Q: The target is osmotically-inducible protein Y from a Betaproteobacteria bacterium.

Target sequence: MTKTGDMVADSAITAKVKTAMLADSDVKGLQINVETVNGVVTLTGSVDNKSHIDKAMSLTKGIEGVKSVENKLTAKAG

Starting minibinder: SARLRMIEQTIREDKAELSRLRRKFDRAVNNGDERLAASAARNIRAIKDAIDILEMLRRRTLREMAQ

Structure prediction before any mutation:
């Protein structure tokens, strides 16, 4: 459930996203930074390949309170 | 391990935010702002749930390293 005015605390969204990243065996969360502003989550950092970017985006979009996700991840040549 | 350090750092960050949210909740209650209090309570629950998962991941990671 998304909120206006009384934000779903961006920190709560960030916490959930970071947790999902750290729990996922493919993404691992080690090189991904997560910032959330007004429900818009920005992912920055490096991952091994494009499929890991797709996984990170999918995990993030599934978190309650996320309005949109800005993908700023880069894939390393694996 | 870098994974363990990231888990522990995230737990520390979440606990700090939990403290801030608890103060926000207390102020909202004192001001009679029921909507803000309810919002803070929901966010406190979300942070606590995340911490619980991270603590489980931390314990699992430590067990794997000990093997």
């Amino acid at each position: 459930m998304t909120k206006t005015g009384d934000m779903v605390a961006d920190s709560a969204i960030t916490a959930k996203v970071k947790t999902a990243m750290l729990a996922d065996s493919d993404v691992k969360g080690l090189q991904i930074n997560v910032e959330t502003v007004n429900g818009v989550v920005t992912l920055t950092g490096s991952v091994d390949n494009k499929s890991h970017i797709d996984k990170a985006m999918s995990l993030t979009k599934g978190i309650e309170g996320v309005k949109s996700v800005e993908n700023k991840l880069t894939a390393k040549a694996g | 391990s870098a994974r363990l350090r990231m888990i522990e750092q995230t737990i520390r960050e979440d606990k700090a935010e939990l403290s801030r949210l608890r103060r926000k909740f207390d102020r909202a209650v004192n001001n009679g702002d029921e909507r803000l209090a309810a919002s803070a309570a929901r966010n406190i629950r979300a942070i606590k749930d995340a911490i619980d998962i991270l603590e489980m991941l931390r314990r699992r990671t430590l067990r794997e390293m000990a093997q």

A: All structures and effects on binding here are computed, from a model's judgment of the interface, rather than measured.

Q: The first design makes the edit A50V in the binder's second helix, where alanine rests against target A15. What happens?

A: The edit is predicted to diminish binding. Valine keeps A15 and reaches target K16, but branching so near the backbone may fit awkwardly there. The starting design remains the incumbent, the best so far.

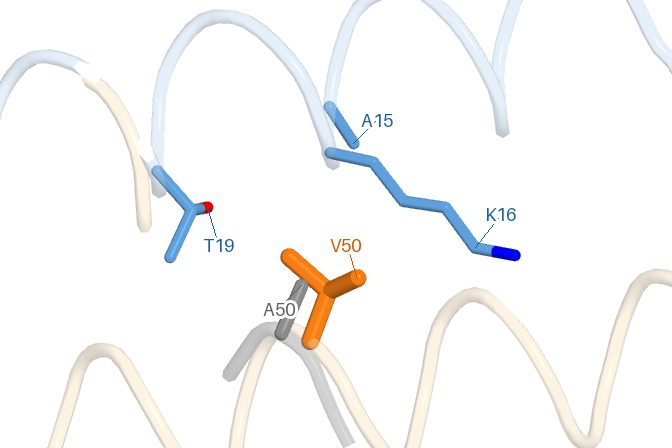
A50V beside target A15, K16 and T19, with the old side chain in gray, the new one in orange and target residues in blue. Dashes in these pictures mark polar contacts in a single prediction; only those that persist from model to model count as bonds in the text.

Q: What about R42N, at a second-helix arginine with no lasting target contact?

A: The predicted effect is about neutral. Asparagine makes no steady contact either, which probably explains the indifference. The incumbent stays.

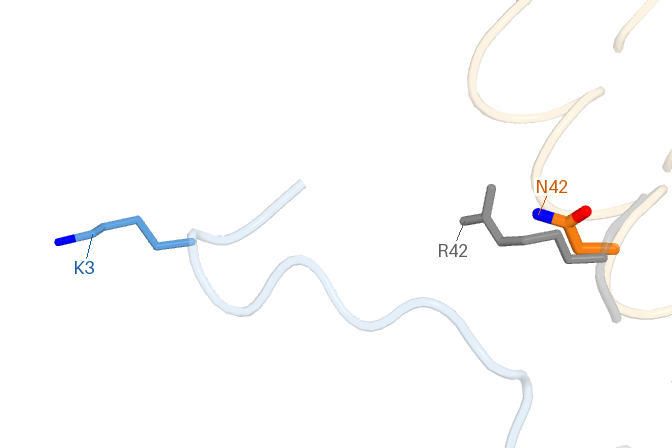
R42N, shown with target K3.

Q: Next come D14E and N43E together. In the first helix, D14 grazes target A15. In the second, N43 lies against target V8, A9 and A12 and hydrogen-bonds to the A9 backbone.

A: The predicted effect is strongly negative, and the pair is dropped. The model cannot place the binder reliably, so there are no new contacts to read. A charge against that small, nonpolar patch could be costly, but either edit might be responsible.

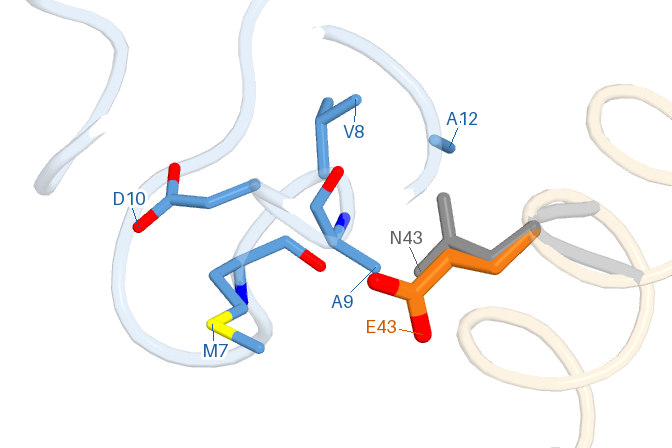
N43E near target M7, V8, A9, D10 and A12, with the variant laid onto the earlier design's pose.

Q: And D14E alone, lengthening the side chain that grazes target A15?

A: This is predicted to diminish binding, though less than the pair did, which suggests N43E added harm. Glutamate sits more fully against A15, perhaps pressing its charge toward a surface that cannot compensate for it. Aspartate stays.

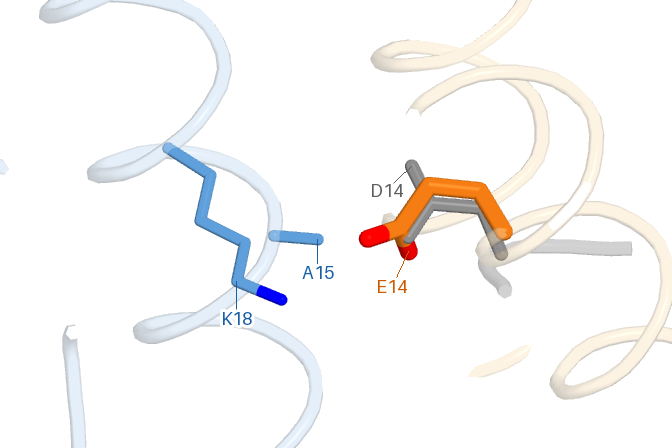
D14E with target A15 and K18.

Q: How does A50L fare, putting leucine where alanine meets target A15?

A: Its predicted effect is negative, so the incumbent holds. Leucine touches target K16 and T19 instead of A15, and binder N43 loses its hydrogen bond to the target A9 backbone. The branched side chain may nudge the helix out of position.

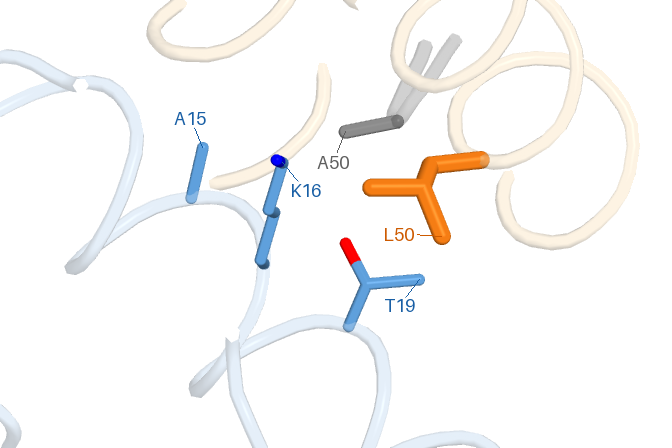
A50L alongside target A15, K16 and T19.

Q: What does N43Y do to the design? That asparagine covers target V8, A9 and A12 and bonds to the A9 backbone.

A: It is predicted to diminish binding sharply and is discarded. No dependable binding arrangement emerges. With no other edit involved, this marks position 43 as sensitive, plausibly because the helices approach too closely for a large ring.

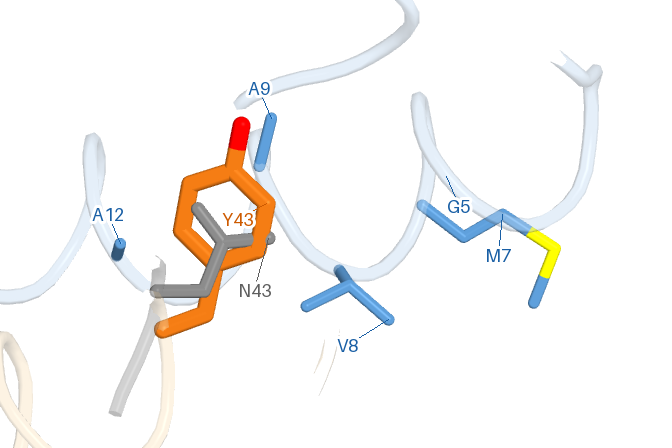
N43Y amid target G5, M7, V8, A9 and A12.

Q: Take R3K with E13K, both in the first helix. R3 hydrogen-bonds to the backbone of target L22, and E13 forms a salt bridge with target K18.

A: Together they have a negative predicted effect, and neither is kept. Binder K3 only brushes target L30, K13 finds no steady partner, and binder T10 loses touch with target K18. Both polar links are gone, and a lysine facing K18 probably invites repulsion, but the blame cannot be divided.

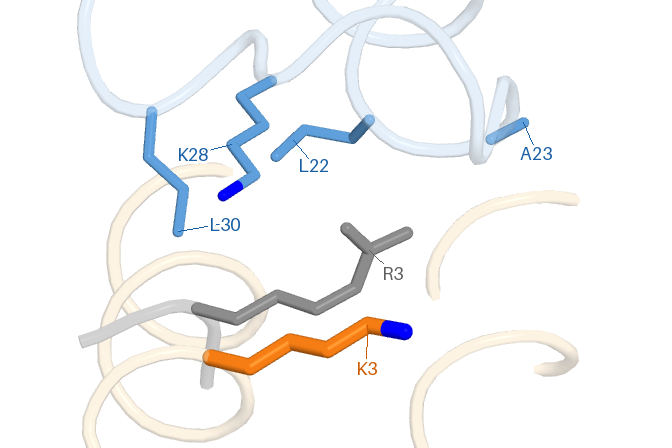
R3K with target L22, A23, K28 and L30.

Q: Suppose R35E accompanies A50V. R35, in the second helix, forms a salt bridge with target D6 while lying near the like-charged target K3, and A50 touches target A15.

A: The predicted effect is heavily negative, and the incumbent stands. The binder's placement becomes uncertain. A50V alone cost less, so the charge reversal seems to add damage, possibly by turning attraction to D6 into repulsion.

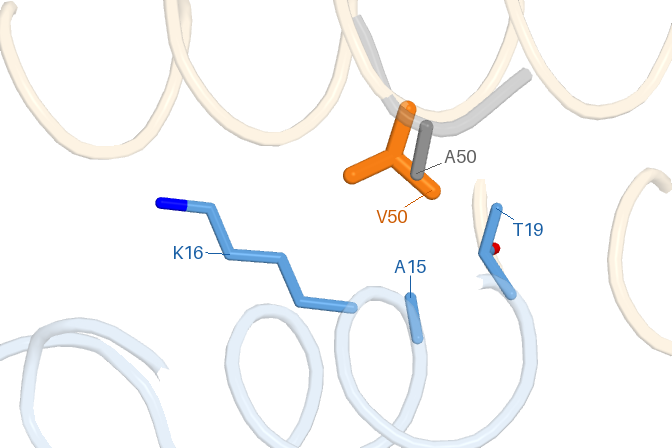
A50V next to target A15, K16 and T19.

Q: What of E13K with L57S? E13 pairs with target K18, while L57, late in the second helix, lies against target L22 and A23.

A: These are predicted to diminish binding greatly and are set aside. The model settles on no trustworthy arrangement. Serine is too small and polar to replace leucine's hydrophobic cover, which may compound the loss of the salt bridge, though neither edit is tested alone.

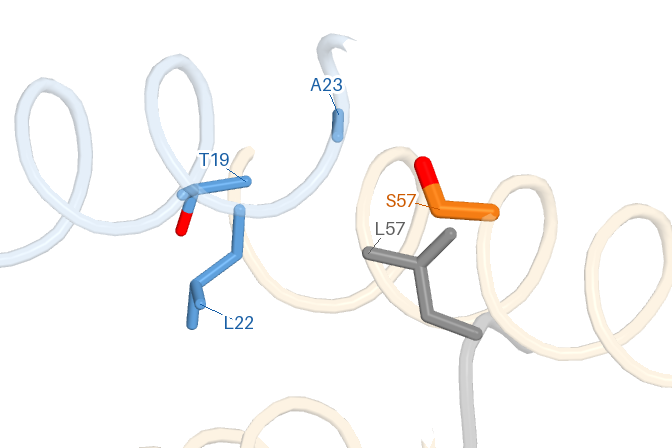
L57S near target T19, L22 and A23.

Q: Now L36F with A50M, both in the second helix. L36 has no steady target contact, and A50 touches target A15.

A: The pair is predicted to boost binding, and this design becomes the incumbent. F36 meets target T4, G5 and V8, M50 spans target A15, K16 and T19, and binder L21 gains contact with V8. The ring may add hydrophobic cover, while flexible, unbranched methionine may fit where valine and leucine struggled. Neither edit can claim the gain alone.

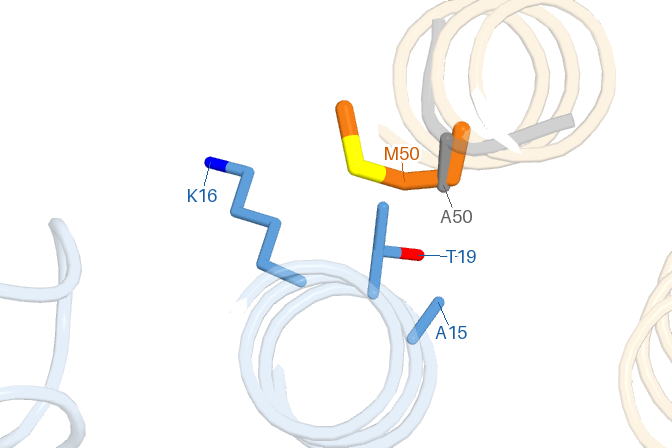
A50M with target A15, K16 and T19.

Q: On that incumbent, what follows from N43H and I53L? N43 now touches target V8 and A12, and I53, further along the same helix, touches target T19.

A: A large negative effect is predicted, so both are rejected. The binder shifts: H43 touches V8 and hydrogen-bonds to target E64, while L53 moves to target A23. Binder D14 bonds to T19, and binder K24 and F36 meet target M7. However, L21 and F36 leave V8, and binder I47 leaves target S11. The new contacts apparently cannot make up for the original fit.

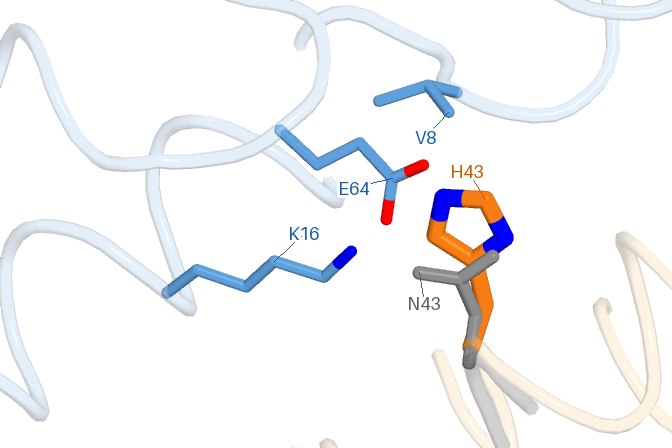
N43H with target V8, K16 and E64, the old binder laid onto the new pose.

Q: Consider R3K with I7N. R3 bonds to the target L22 backbone and lies against target K28, a like charge. I7, a helical turn along, also touches L22.

A: Binding is predicted to diminish steeply, leaving the incumbent in place. No reliable docking position is found. The edits may weaken the hold on L22 twice over, disturbing the backbone bond and replacing a hydrophobic neighbor with a polar one.

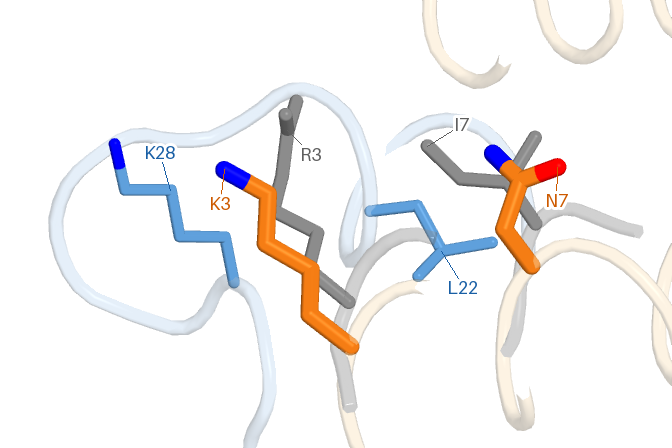
R3K and I7N beside target L22 and K28.

Q: And R3Q by itself, replacing that arginine between the target's L22 backbone and K28?

A: The predicted effect is positive, and Q3 joins the incumbent. Glutamine keeps the L22 bond and the K28 contact and adds a bond to the target G29 backbone, while binder M6 gains contact with G29. A neutral side chain likely helps by hydrogen-bonding without repelling K28.

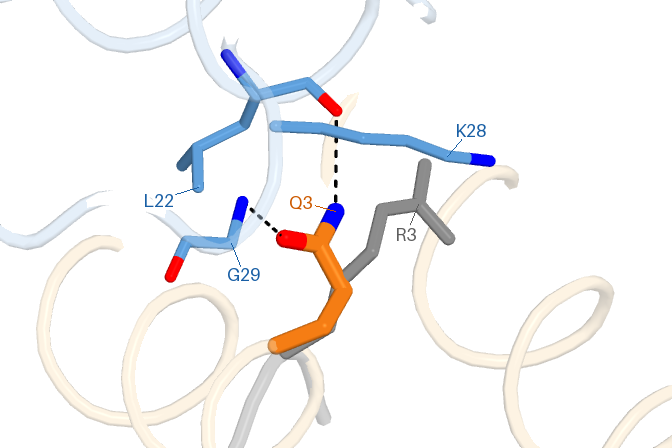
R3Q with target L22, K28 and G29.

Q: How about D14N with N43Y? D14 skims target A15, and N43 rests against target V8 and A12.

A: They are predicted to diminish binding severely, and neither carries forward. N14 just skims target A15 and T19, while Y43 covers target V8, A9 and A12. Elsewhere, binder Q3 loses its bond to target L22, M6 leaves target G29, and I47 leaves target S11. Given tyrosine's earlier result alone, its bulk is the likelier cause.

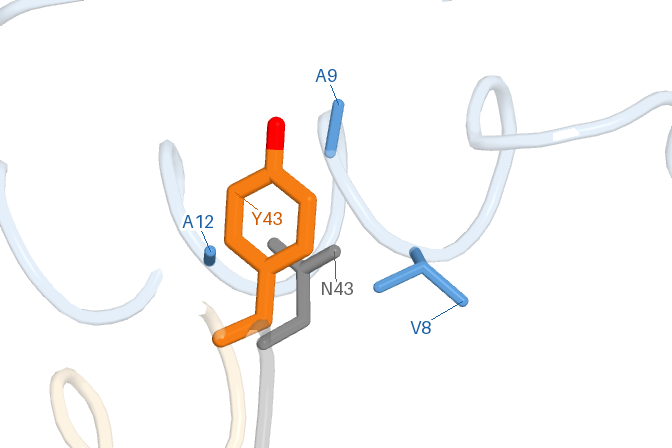
N43Y against target V8, A9 and A12.

Q: What comes of A2K with Q3Y? Binder A2 has no steady contact, and Q3 bonds to the backbones of target L22 and G29 while touching target K28.

A: This design is predicted to boost binding and takes over as the incumbent. K2 now supplies the bond to G29, and Y3 bonds to the L22 backbone while lying against L22 and K28. Binder I7 loses contact with L22. Sharing the bonds and adding an uncharged ring may suit this helix end and loop, though the edits are not separated.

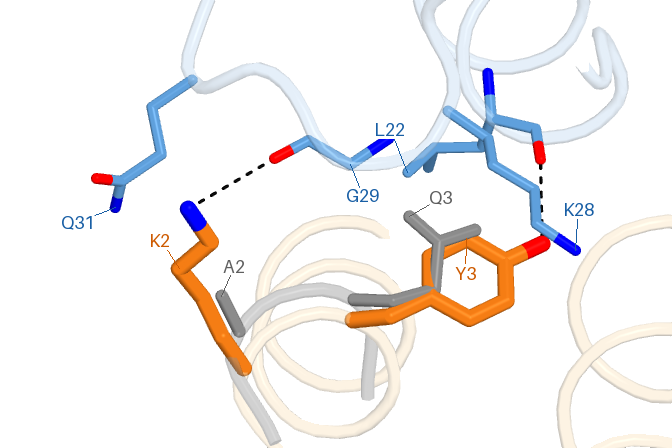
Q3Y and A2K with target L22, K28, G29 and Q31.

Q: Then A40W with M50D? In the second helix, A40 lightly touches target V8, and M50 stretches over target A15, K16 and T19.

A: The predicted effect is negative, and the incumbent is unchanged. W40 finds no steady contact. D50 keeps A15 and T19 and hydrogen-bonds to T19, but loses K16 despite their opposite charges. Binder N43 regains its bond to target A9, yet K2 loses target G29, and L21 and F36 lose V8. The lost contacts probably outweigh the new bonds, whichever edit is responsible.

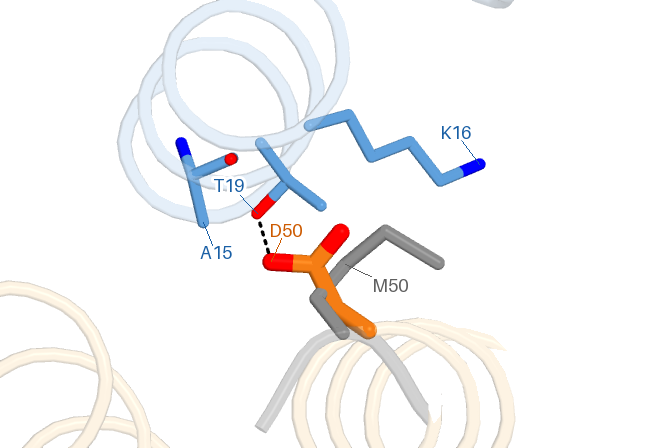
M50D beside target A15, K16 and T19.

Q: What happens with N43L and I53F, where N43 meets target V8 and A12, and I53 meets target T19?

A: The predicted effect is strongly negative, so neither is adopted. L43 retains only V8, while F53 touches T19 and target A23. Binder I47 loses target S11 and A12, and K2 loses its bond to target G29. The bulkier side chains may hold the second helix away from the target.

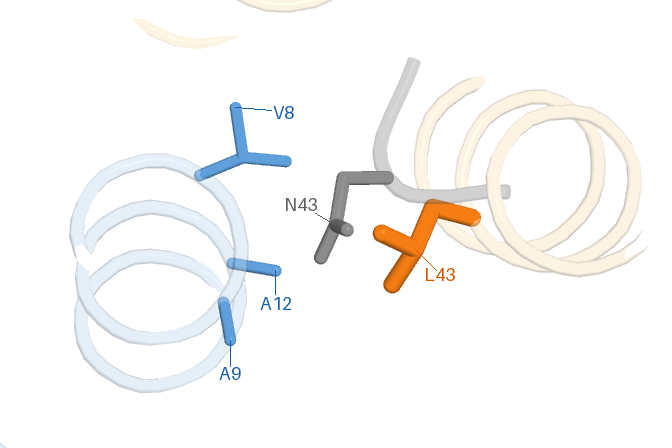
N43L near target V8, A9 and A12.

Q: Which design is best overall?

A: The incumbent carrying A2K, R3Y, L36F and A50M relative to the start. Its predicted effect on binding is strongly positive, and its interface is modelled with confidence.

Final sequence: SKYLRMIEQTIREDKAELSRLRRKFDRAVNNGDERFAASAARNIRAIKDMIDILEMLRRRTLREMAQ

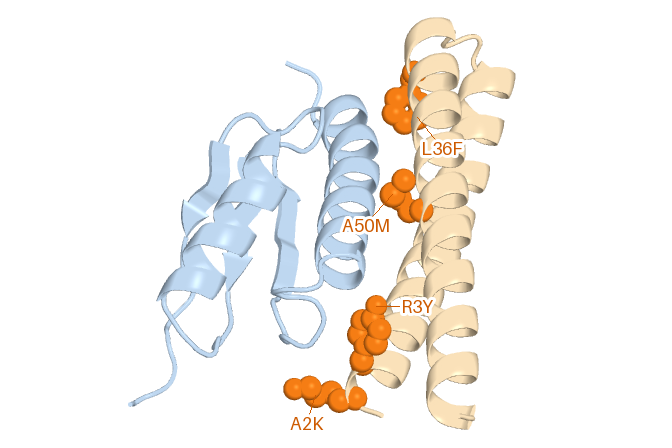
The whole final complex, with the target pale blue, the binder pale orange and side chains that differ from the start as orange spheres.

Q: What does this target want from a binder?

A: The predictions favor a mostly hydrophobic strip along the target's helical face. From the binder's second helix, F36 covers target T4 and V8, I47 covers S11 and A12, and flexible M50 spans A15, K16 and T19. Binder I53, L54 and L57 continue across target T19, L22 and A23. Position 43 favors compact asparagine against target V8 and A12, since every design replacing it fares far worse, although only tyrosine is tested alone.

On the first helix, the predictions favor hydrogen-bond donors for the target's L22 and G29 backbones: lysine at 2 and an uncharged residue at 3, with tyrosine in the best design. Binder M6 and T10 add cover on target L22, and binder L21 on target V8. Acidic E13 pairs with target K18, and E17 hydrogen-bonds to target S11.

They disfavor bulk at 43, valine or leucine at 50, and glutamate at 14. With less certainty, because the edits come in pairs, they also disfavor reversing the charge at 13 or 35 and putting polar residues at 7, 50 or 57. A new local contact seems to be worth little when it unseats the rest of the interface.